Minibinder design against a methylphosphotriester-DNA--protein-cysteine methyltransferase family protein

The binder covers a largely hydrophobic helical face, flanked by charged side chains and polar loops, on a methylphosphotriester-DNA--protein-cysteine methyltransferase family protein from Pseudomonadota. All structures and binding effects here are computed, not measured.

Target sequence: MLFDLPDPDLLYAALLARDHRFDGQAFVCVSSTGVFCRLTCPARKPNRENCTFFASVGECIEAGFRACKRCHPIQASAMADPAVAQLMQALDERPDFRWSEDHLERLGYDVSTVRRSFKRHFGMTFLEMARQRRLREGFQTLGSGLINRASSSKLLR

Starting 92-residue minibinder: DWDDLSPEEKKEAKKSAKYFFRTLINYFRSKKVRKEIKKILKANRKIAMRLYIKYFKKMRKKAKGLSQNQKMALLMEYQYEFFQEFVEAIEQ

Computed backbone of the complex, before any changes:
Amino acid sequence: MLFDLPDPDLLYAALLARDHRFDGQAFVCVSSTGVFCRLTCPARKPNRENCTFFASVGECIEAGFRACKRCHPIQASAMADPAVAQLMQALDERPDFRWSEDHLERLGYDVSTVRRSFKRHFGMTFLEMARQRRLREGFQTLGSGLINRASSSKLLR
Amino acid sequence: DWDDLSPEEKKEAKKSAKYFFRTLINYFRSKKVRKEIKKILKANRKIAMRLYIKYFKKMRKKAKGLSQNQKMALLMEYQYEFFQEFVEAIEQ
Repeated sequence: MLFDLPDPDLLYAALLARDHRFDGQAFVCVSSTGVFCRLTCPARKPNRENCTFFASVGECIEAGFRACKRCHPIQASAMADPAVAQLMQALDERPDFRWSEDHLERLGYDVSTVRRSFKRHFGMTFLEMARQRRLREGFQTLGSGLINRASSSKLLR
Repeated sequence: DWDDLSPEEKKEAKKSAKYFFRTLINYFRSKKVRKEIKKILKANRKIAMRLYIKYFKKMRKKAKGLSQNQKMALLMEYQYEFFQEFVEAIEQ
């Protein structure tokens, strides 16, 4: 198998039940909002078709999703680092921005320290995380473009 | 190419295809967009499957030795490349 994934139907049932037994072990990524949540999140339950499930925060982040502000799925220890909190907010505000080490340096960050901190907390660098956010934004652009061209062709026919 | 795959690889490719397309569709925020992309993929399923097999083979080769997080990142990158190539192919 290329991927080890929980049974999505089981996890959706757990999401509906707000099942505490999966807390910290499974997370839901919600396509319509772009956030990832604990299965115990108090927010309205998304439709099954909007849900993708992952075993870790890191996987959700690699897929380009941002942390839900209601259930706070990222560990508090990671968010206590001011650089992590600031850079995560920057990604959330500008998910299509093309970050570089030069941008980090010009904002006053020590690039090596940021890299170590992000790797420790998420298993990936800030620049890697930013890239995945850009890919997800790129999907929106490609999809909208395709649909607009298909609609125009249909109308002209 | 499908015919180049062993019976075990064909079984794996079928399971992986379900996951590949399901997660790809879920990258789109709008329900309307997801519905339309599904329709376009179904209408061009021969092209979609040909390109999927190409990326399935690339994925098996490159994913060797990667952590789970690295595999997820690689998947998303290949799904993006797949979708770019798919759009180009159907607009010819």

Each round applies one or more swaps to the working design, the best binder so far.

1. The swap p.Arg29Glu replaces a loop arginine that pairs with target Glu137 and touches Gln140, near Arg136. The result is a better predicted binder and becomes the working design. Glu29 keeps the Gln140 contacts, and a shifted pose brings binder Tyr19 and Arg22 against target Ser31. Relief of repulsion from Arg136 is the likely reason.

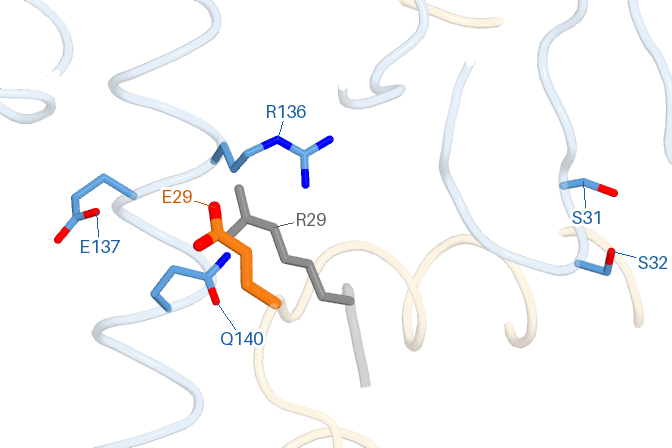
The swap p.Arg29Glu, old side chain gray and new orange, with target Arg136, Glu137 and Gln140 in blue. These views use one predicted model apiece and draw its polar contacts as dashes; the text goes by what most predictions agree on, which may be fewer bonds.

2. In helix 1, p.Thr23Asn changes a contact with target Ser31; in helix 4, p.Phe83Trp enlarges a ring lying on target Leu142 and Gly143. This is a much poorer predicted binder. Asn23 only grazes the target, while Trp83 also reaches target Phe139 and Leu146. Looser helix 1 packing or the bulkier ring could be responsible.

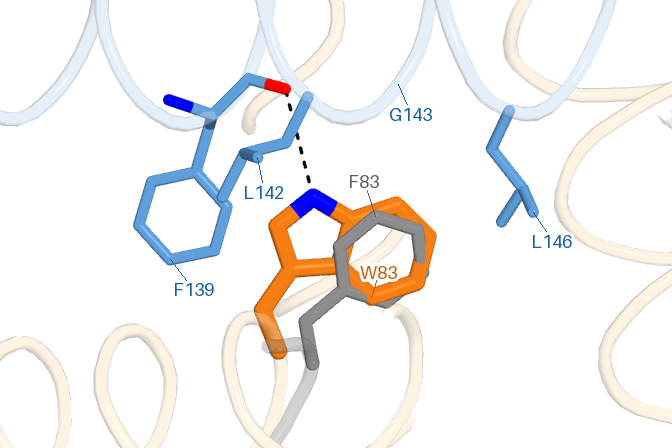
The swap p.Phe83Trp among target Phe139, Leu142, Gly143 and Leu146.

3. The swaps p.Arg22Asn and p.Thr23His alter neighbours that both touch target Ser31, the arginine also reaching Ser32 and Asn50. A poorer predicted binder results. His23 hydrogen-bonds to the target Ala63 backbone and meets Phe65, which may not make up for short Asn22 losing nearly all contact.

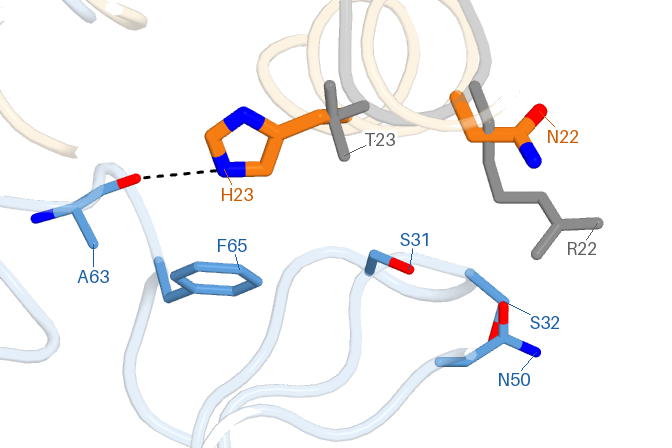
The swaps p.Arg22Asn and p.Thr23His with target Ser31, Asn50, Ala63 and Phe65.

4. Here p.Glu29Arg restores arginine beside target Gln140, and p.Asn69Gln lengthens a helix 4 residue touching target Phe54 and Glu59. The pair makes a poorer predicted binder. Arg29 regains target Glu137, Gln69 bonds to the target Gly123 backbone, and the pose shifts. Renewed repulsion from target Arg136 may contribute.

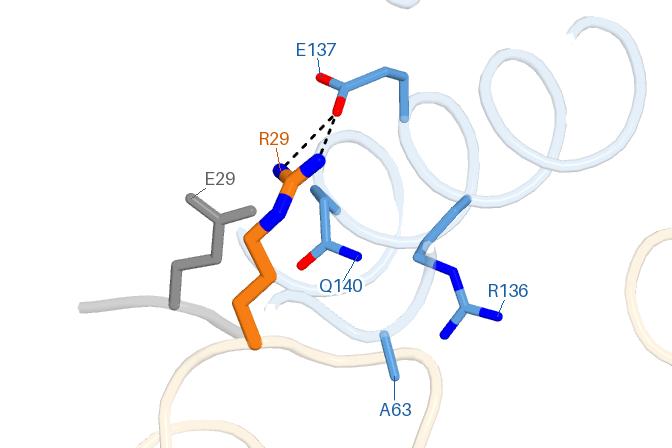
The swap p.Glu29Arg near target Arg136, Glu137 and Gln140.

5. With p.Met76Leu, helix 4 gives up a methionine nestled among target Gly64, Leu135, Arg136 and Phe139. The variant is a far poorer predicted binder. Leu76 retains only Leu135 and Phe139, and helix 1 loses packing around target Ser31. In this setting, branched leucine seems to fit less well than flexible methionine.

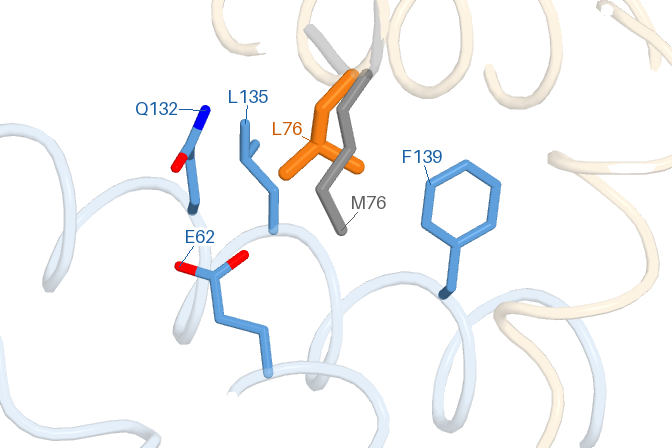
The swap p.Met76Leu by target Leu135 and Phe139, with the old binder overlaid on the new pose.

6. The swap p.Glu29Lys reverses the loop charge beside target Gln140. It yields a poorer predicted binder. Lys29 forms a salt bridge with target Glu137 and the pose shifts, as with arginine, suggesting that nearby Arg136 matters more than this bridge.

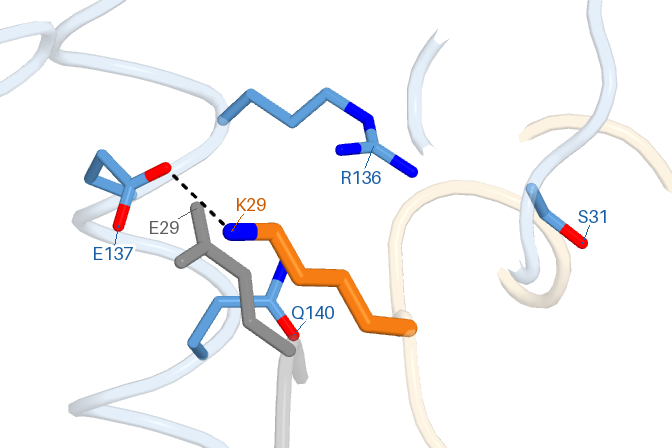
The swap p.Glu29Lys with target Arg136, Glu137 and Gln140.

7. This round combines p.Tyr19Leu in helix 1, p.Phe28Tyr in the following loop and p.Gln84His in helix 4. The old residues touch target Ser31, Phe139 with Gly143, and Leu142, respectively. Together they make a much poorer predicted binder. Leu19 hardly reaches Ser31, His84 keeps Leu142, and Tyr28 bonds to the Phe139 backbone. Tyr28 also meets target Gln140, perhaps displacing binder Glu29, which loses it.

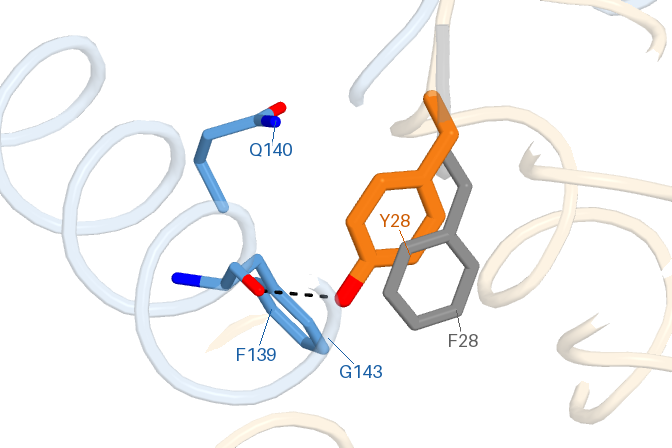
The swap p.Phe28Tyr against target Phe139, Gln140 and Gly143.

8. At the end of helix 1, p.Tyr27Arg replaces a ring resting on target Gly64 and Phe139; in helix 2, p.Glu36Val replaces an acid against target Ile147. The outcome is a better predicted binder, and both swaps are kept. Arg27 bonds to the Gly64 backbone while retaining Phe139, and binder Glu29 now pairs with target Arg136. These polar links may help, as may valine's hydrophobic match to Ile147.

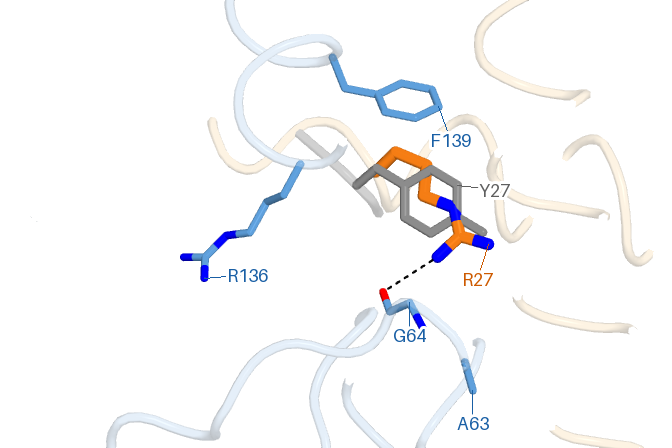
The swap p.Tyr27Arg with target Gly64, Arg136 and Phe139.

9. The swaps p.Tyr19Asn and p.Glu29Lys replace a ring on target Ser31 and the partner of target Arg136. This design is a poorer predicted binder. Asn19 has no lasting contact, and Lys29 turns to target Glu137. That fits a preference for acid at binder position 29, though the missing ring may also matter.

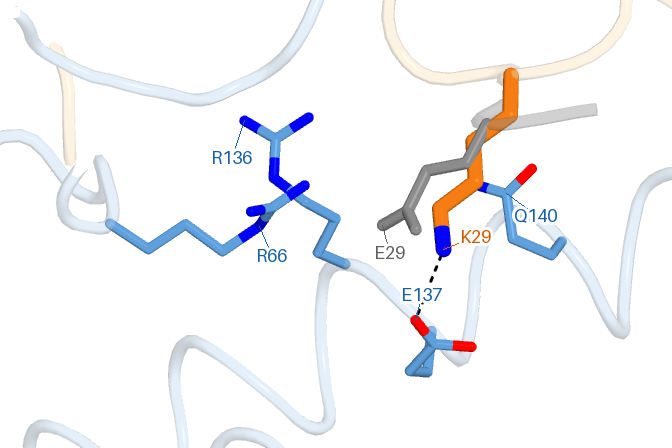
The swap p.Glu29Lys amid target Arg66, Arg136, Glu137 and Gln140.

10. Here p.Arg22Glu changes a hydrogen-bond partner of target Ser31 and Asn50, while p.Gln79Thr shortens a helix 4 residue on target Phe139. A far poorer predicted binder emerges. Both new side chains merely brush the target, and binder Arg27 loses its bond to target Gly64. Either swap could be the cause.

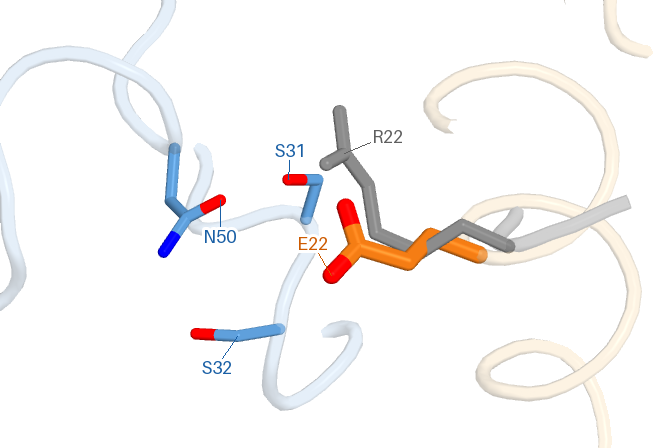
The swap p.Arg22Glu near target Ser31, Ser32 and Asn50.

11. Helix 4 takes p.Asn69Phe, p.Glu77Lys and p.Glu91Lys. The asparagine touches target Phe54, Glu59 and Glu62, and the glutamates pair with target Arg131 and Arg149. The result is neither a better nor a poorer predicted binder. Phe69 keeps the same neighbours and both salt bridges disappear, so these bridges may contribute little.

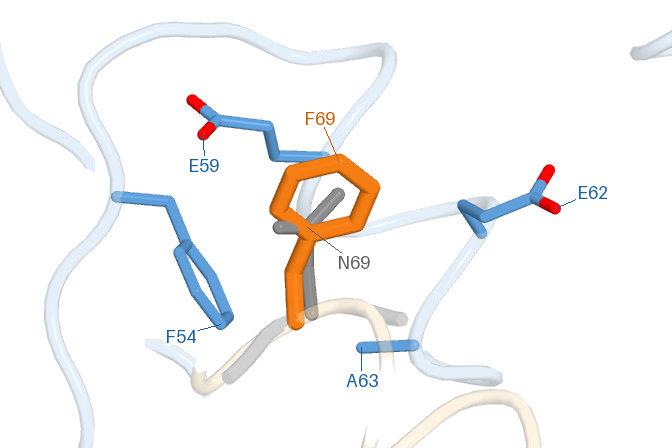
The swap p.Asn69Phe with target Phe54, Glu59 and Glu62.

12. The swaps p.Tyr19Asp and p.Glu77Arg alter contacts with target Ser31 and Arg131, respectively. They produce a much poorer predicted binder. Neither new residue holds onto the target. Since round 11 tolerates a positive charge at binder position 77, trading the ring for a small acid is the likelier cost.

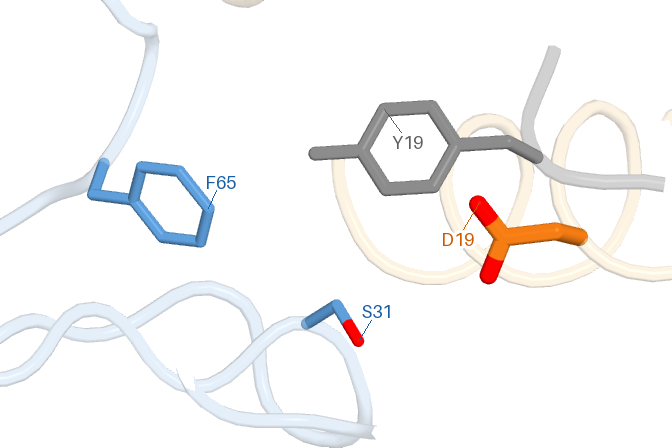
The swap p.Tyr19Asp near target Ser31 and Phe65.

13. This round pairs p.Arg27Asp, at the bond to target Gly64, with p.Met72Gln, where helix 4 lies on target Thr52, Phe54, Ala63 and Phe65. It gives a far poorer predicted binder. Asp27 pairs with target Arg136 but loses Gly64, and Gln72 keeps only Phe54 and Ala63. The new bridge apparently cannot offset the lost bond and packing.

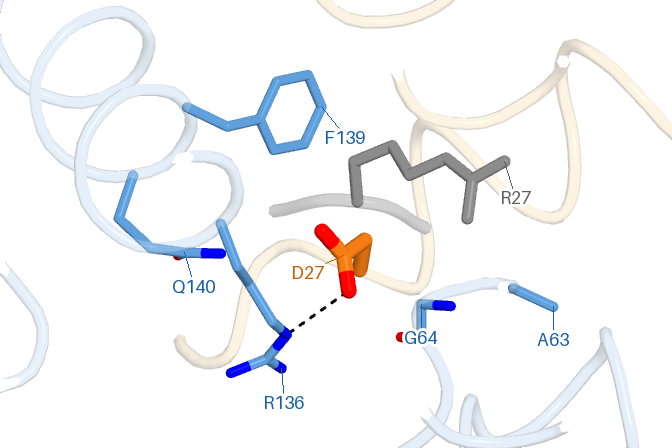
The swap p.Arg27Asp with target Gly64, Arg136 and Phe139.

14. Now p.Arg22Glu, at the bonds to target Ser31 and Asn50, accompanies p.Gln70Phe, where helix 4 skims target Glu62. The variant is a comparable predicted binder. Glu22 disengages and Phe70 rests on Glu62. Either the ring compensates, or Arg22 is dispensable and round 10 mainly reflects p.Gln79Thr.

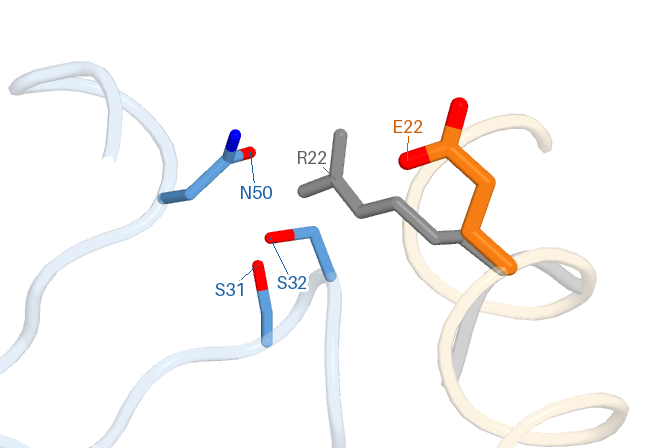
The swap p.Arg22Glu with target Ser31, Ser32 and Asn50.

15. In helix 2, p.Ile37Met and p.Ile40Val replace residues in faint and firm contact, respectively, with target Leu146. Predicted binding is about unchanged. Met37 takes over Leu146 while Val40 meets target Leu156, plausibly an even hydrophobic trade.

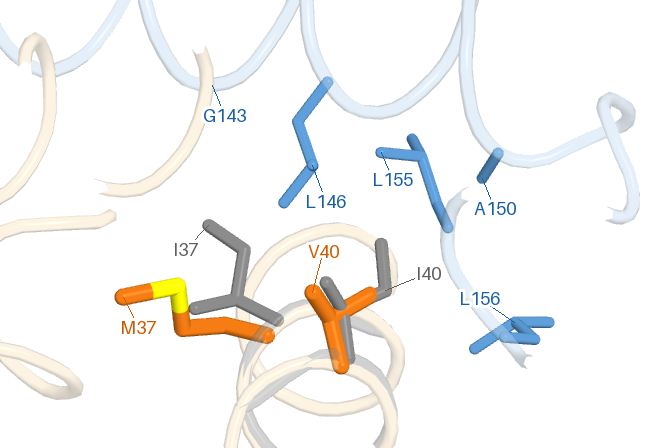
The swaps p.Ile37Met and p.Ile40Val by target Leu146, Leu155 and Leu156.

16. The swaps p.Arg27Asn and p.Glu29Arg replace the partners of target Gly64 and Arg136, and p.Ile90Val trims a helix 4 residue grazing target Leu146. This is a much poorer predicted binder. The pose shifts, Asn27 bonds to Arg136, Arg29 pairs with target Glu137, and Val90 stays marginal. Losing both earlier polar links probably explains much of the drop.

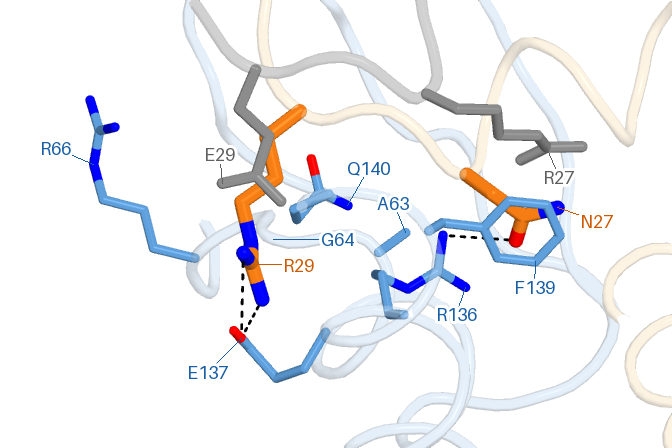
The swaps p.Arg27Asn and p.Glu29Arg with target Gly64, Arg136 and Glu137.

17. Here p.Asn44Glu, at a loop position without stable contact, joins p.Asn69His, facing target Phe54, Glu59 and Glu62, and p.Met76Leu, facing target Gly64, Leu135, Arg136 and Phe139. The trio makes a better predicted binder and is carried forward. Glu44 brushes target Leu155, and His69 adds packing against Glu62 while keeping the hydrogen bond. Unlike in round 5, Leu76 retains Gly64. The changed surroundings may accommodate leucine, or the other swaps may outweigh its cost.

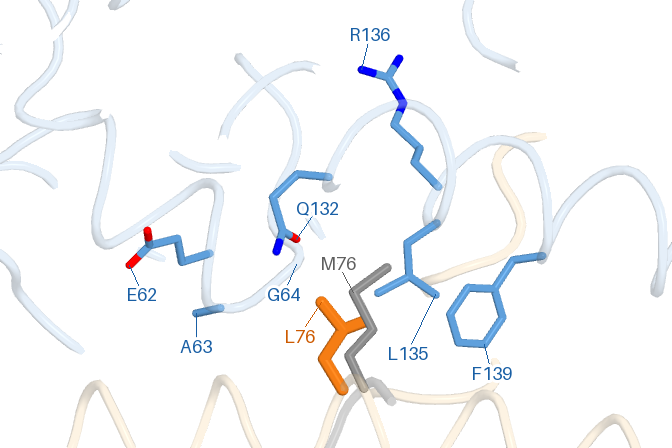
The swap p.Met76Leu among target Gly64, Leu135, Arg136 and Phe139.

18. The swap p.Glu77Leu removes the helix 4 salt bridge with target Arg131. An essentially equal predicted binder results, and the working design stands. Leu77 finds no stable partner, so the bridge appears to add little.

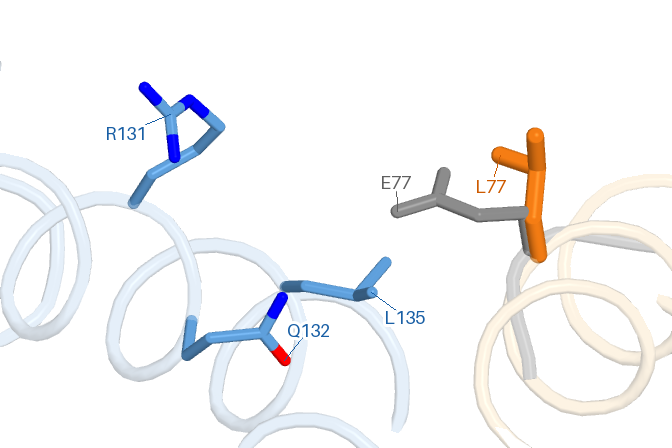
The swap p.Glu77Leu near target Arg131, Gln132 and Leu135.

The best design comes from round 17 and is a far better predicted binder than the start, with a confidently modelled interface. It carries p.Tyr27Arg, p.Arg29Glu, p.Glu36Val, p.Asn44Glu, p.Asn69His and p.Met76Leu.

Final sequence: DWDDLSPEEKKEAKKSAKYFFRTLINRFESKKVRKVIKKILKAERKIAMRLYIKYFKKMRKKAKGLSQHQKMALLLEYQYEFFQEFVEAIEQ

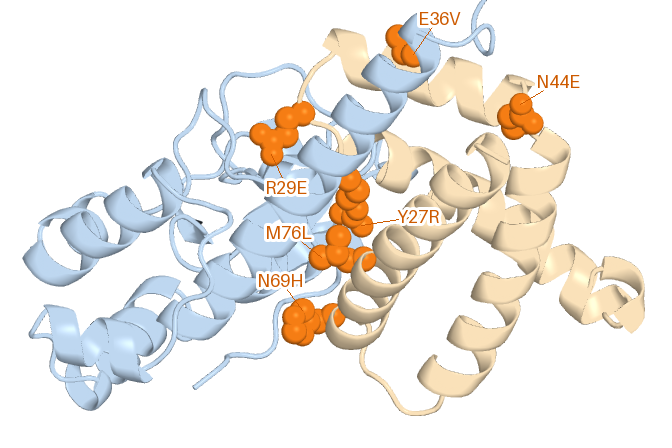
The whole final complex, target pale blue and binder pale orange, with side chains that differ from the start as orange spheres.

The predictions favor a hydrophobic centre on the binder: Met72 on target Phe54 and Phe65, and Phe28, Leu76, Tyr80 and Phe83 along the target helix from Leu135 to Leu146. Aliphatic residues at binder positions 36, 37 and 40 cover target Leu146, Ile147 and Leu156. Whether position 76 accepts leucine depends on the rest of the design.

Around that centre, they favor an acid at binder position 29 facing target Arg136, the only gain traced to a single swap. Combined swaps also support binder Arg27 reaching the target Gly64 backbone, binder His69 beside target Glu62, and keeping binder Tyr19 and Thr23 on target Ser31. The salt bridges from binder positions 77 and 91 look optional. The predictions argue against positive charge at 29 and, less certainly, against short polar residues at 19 or 27, glutamine at 72, and bulkier aromatics at 28 or 83.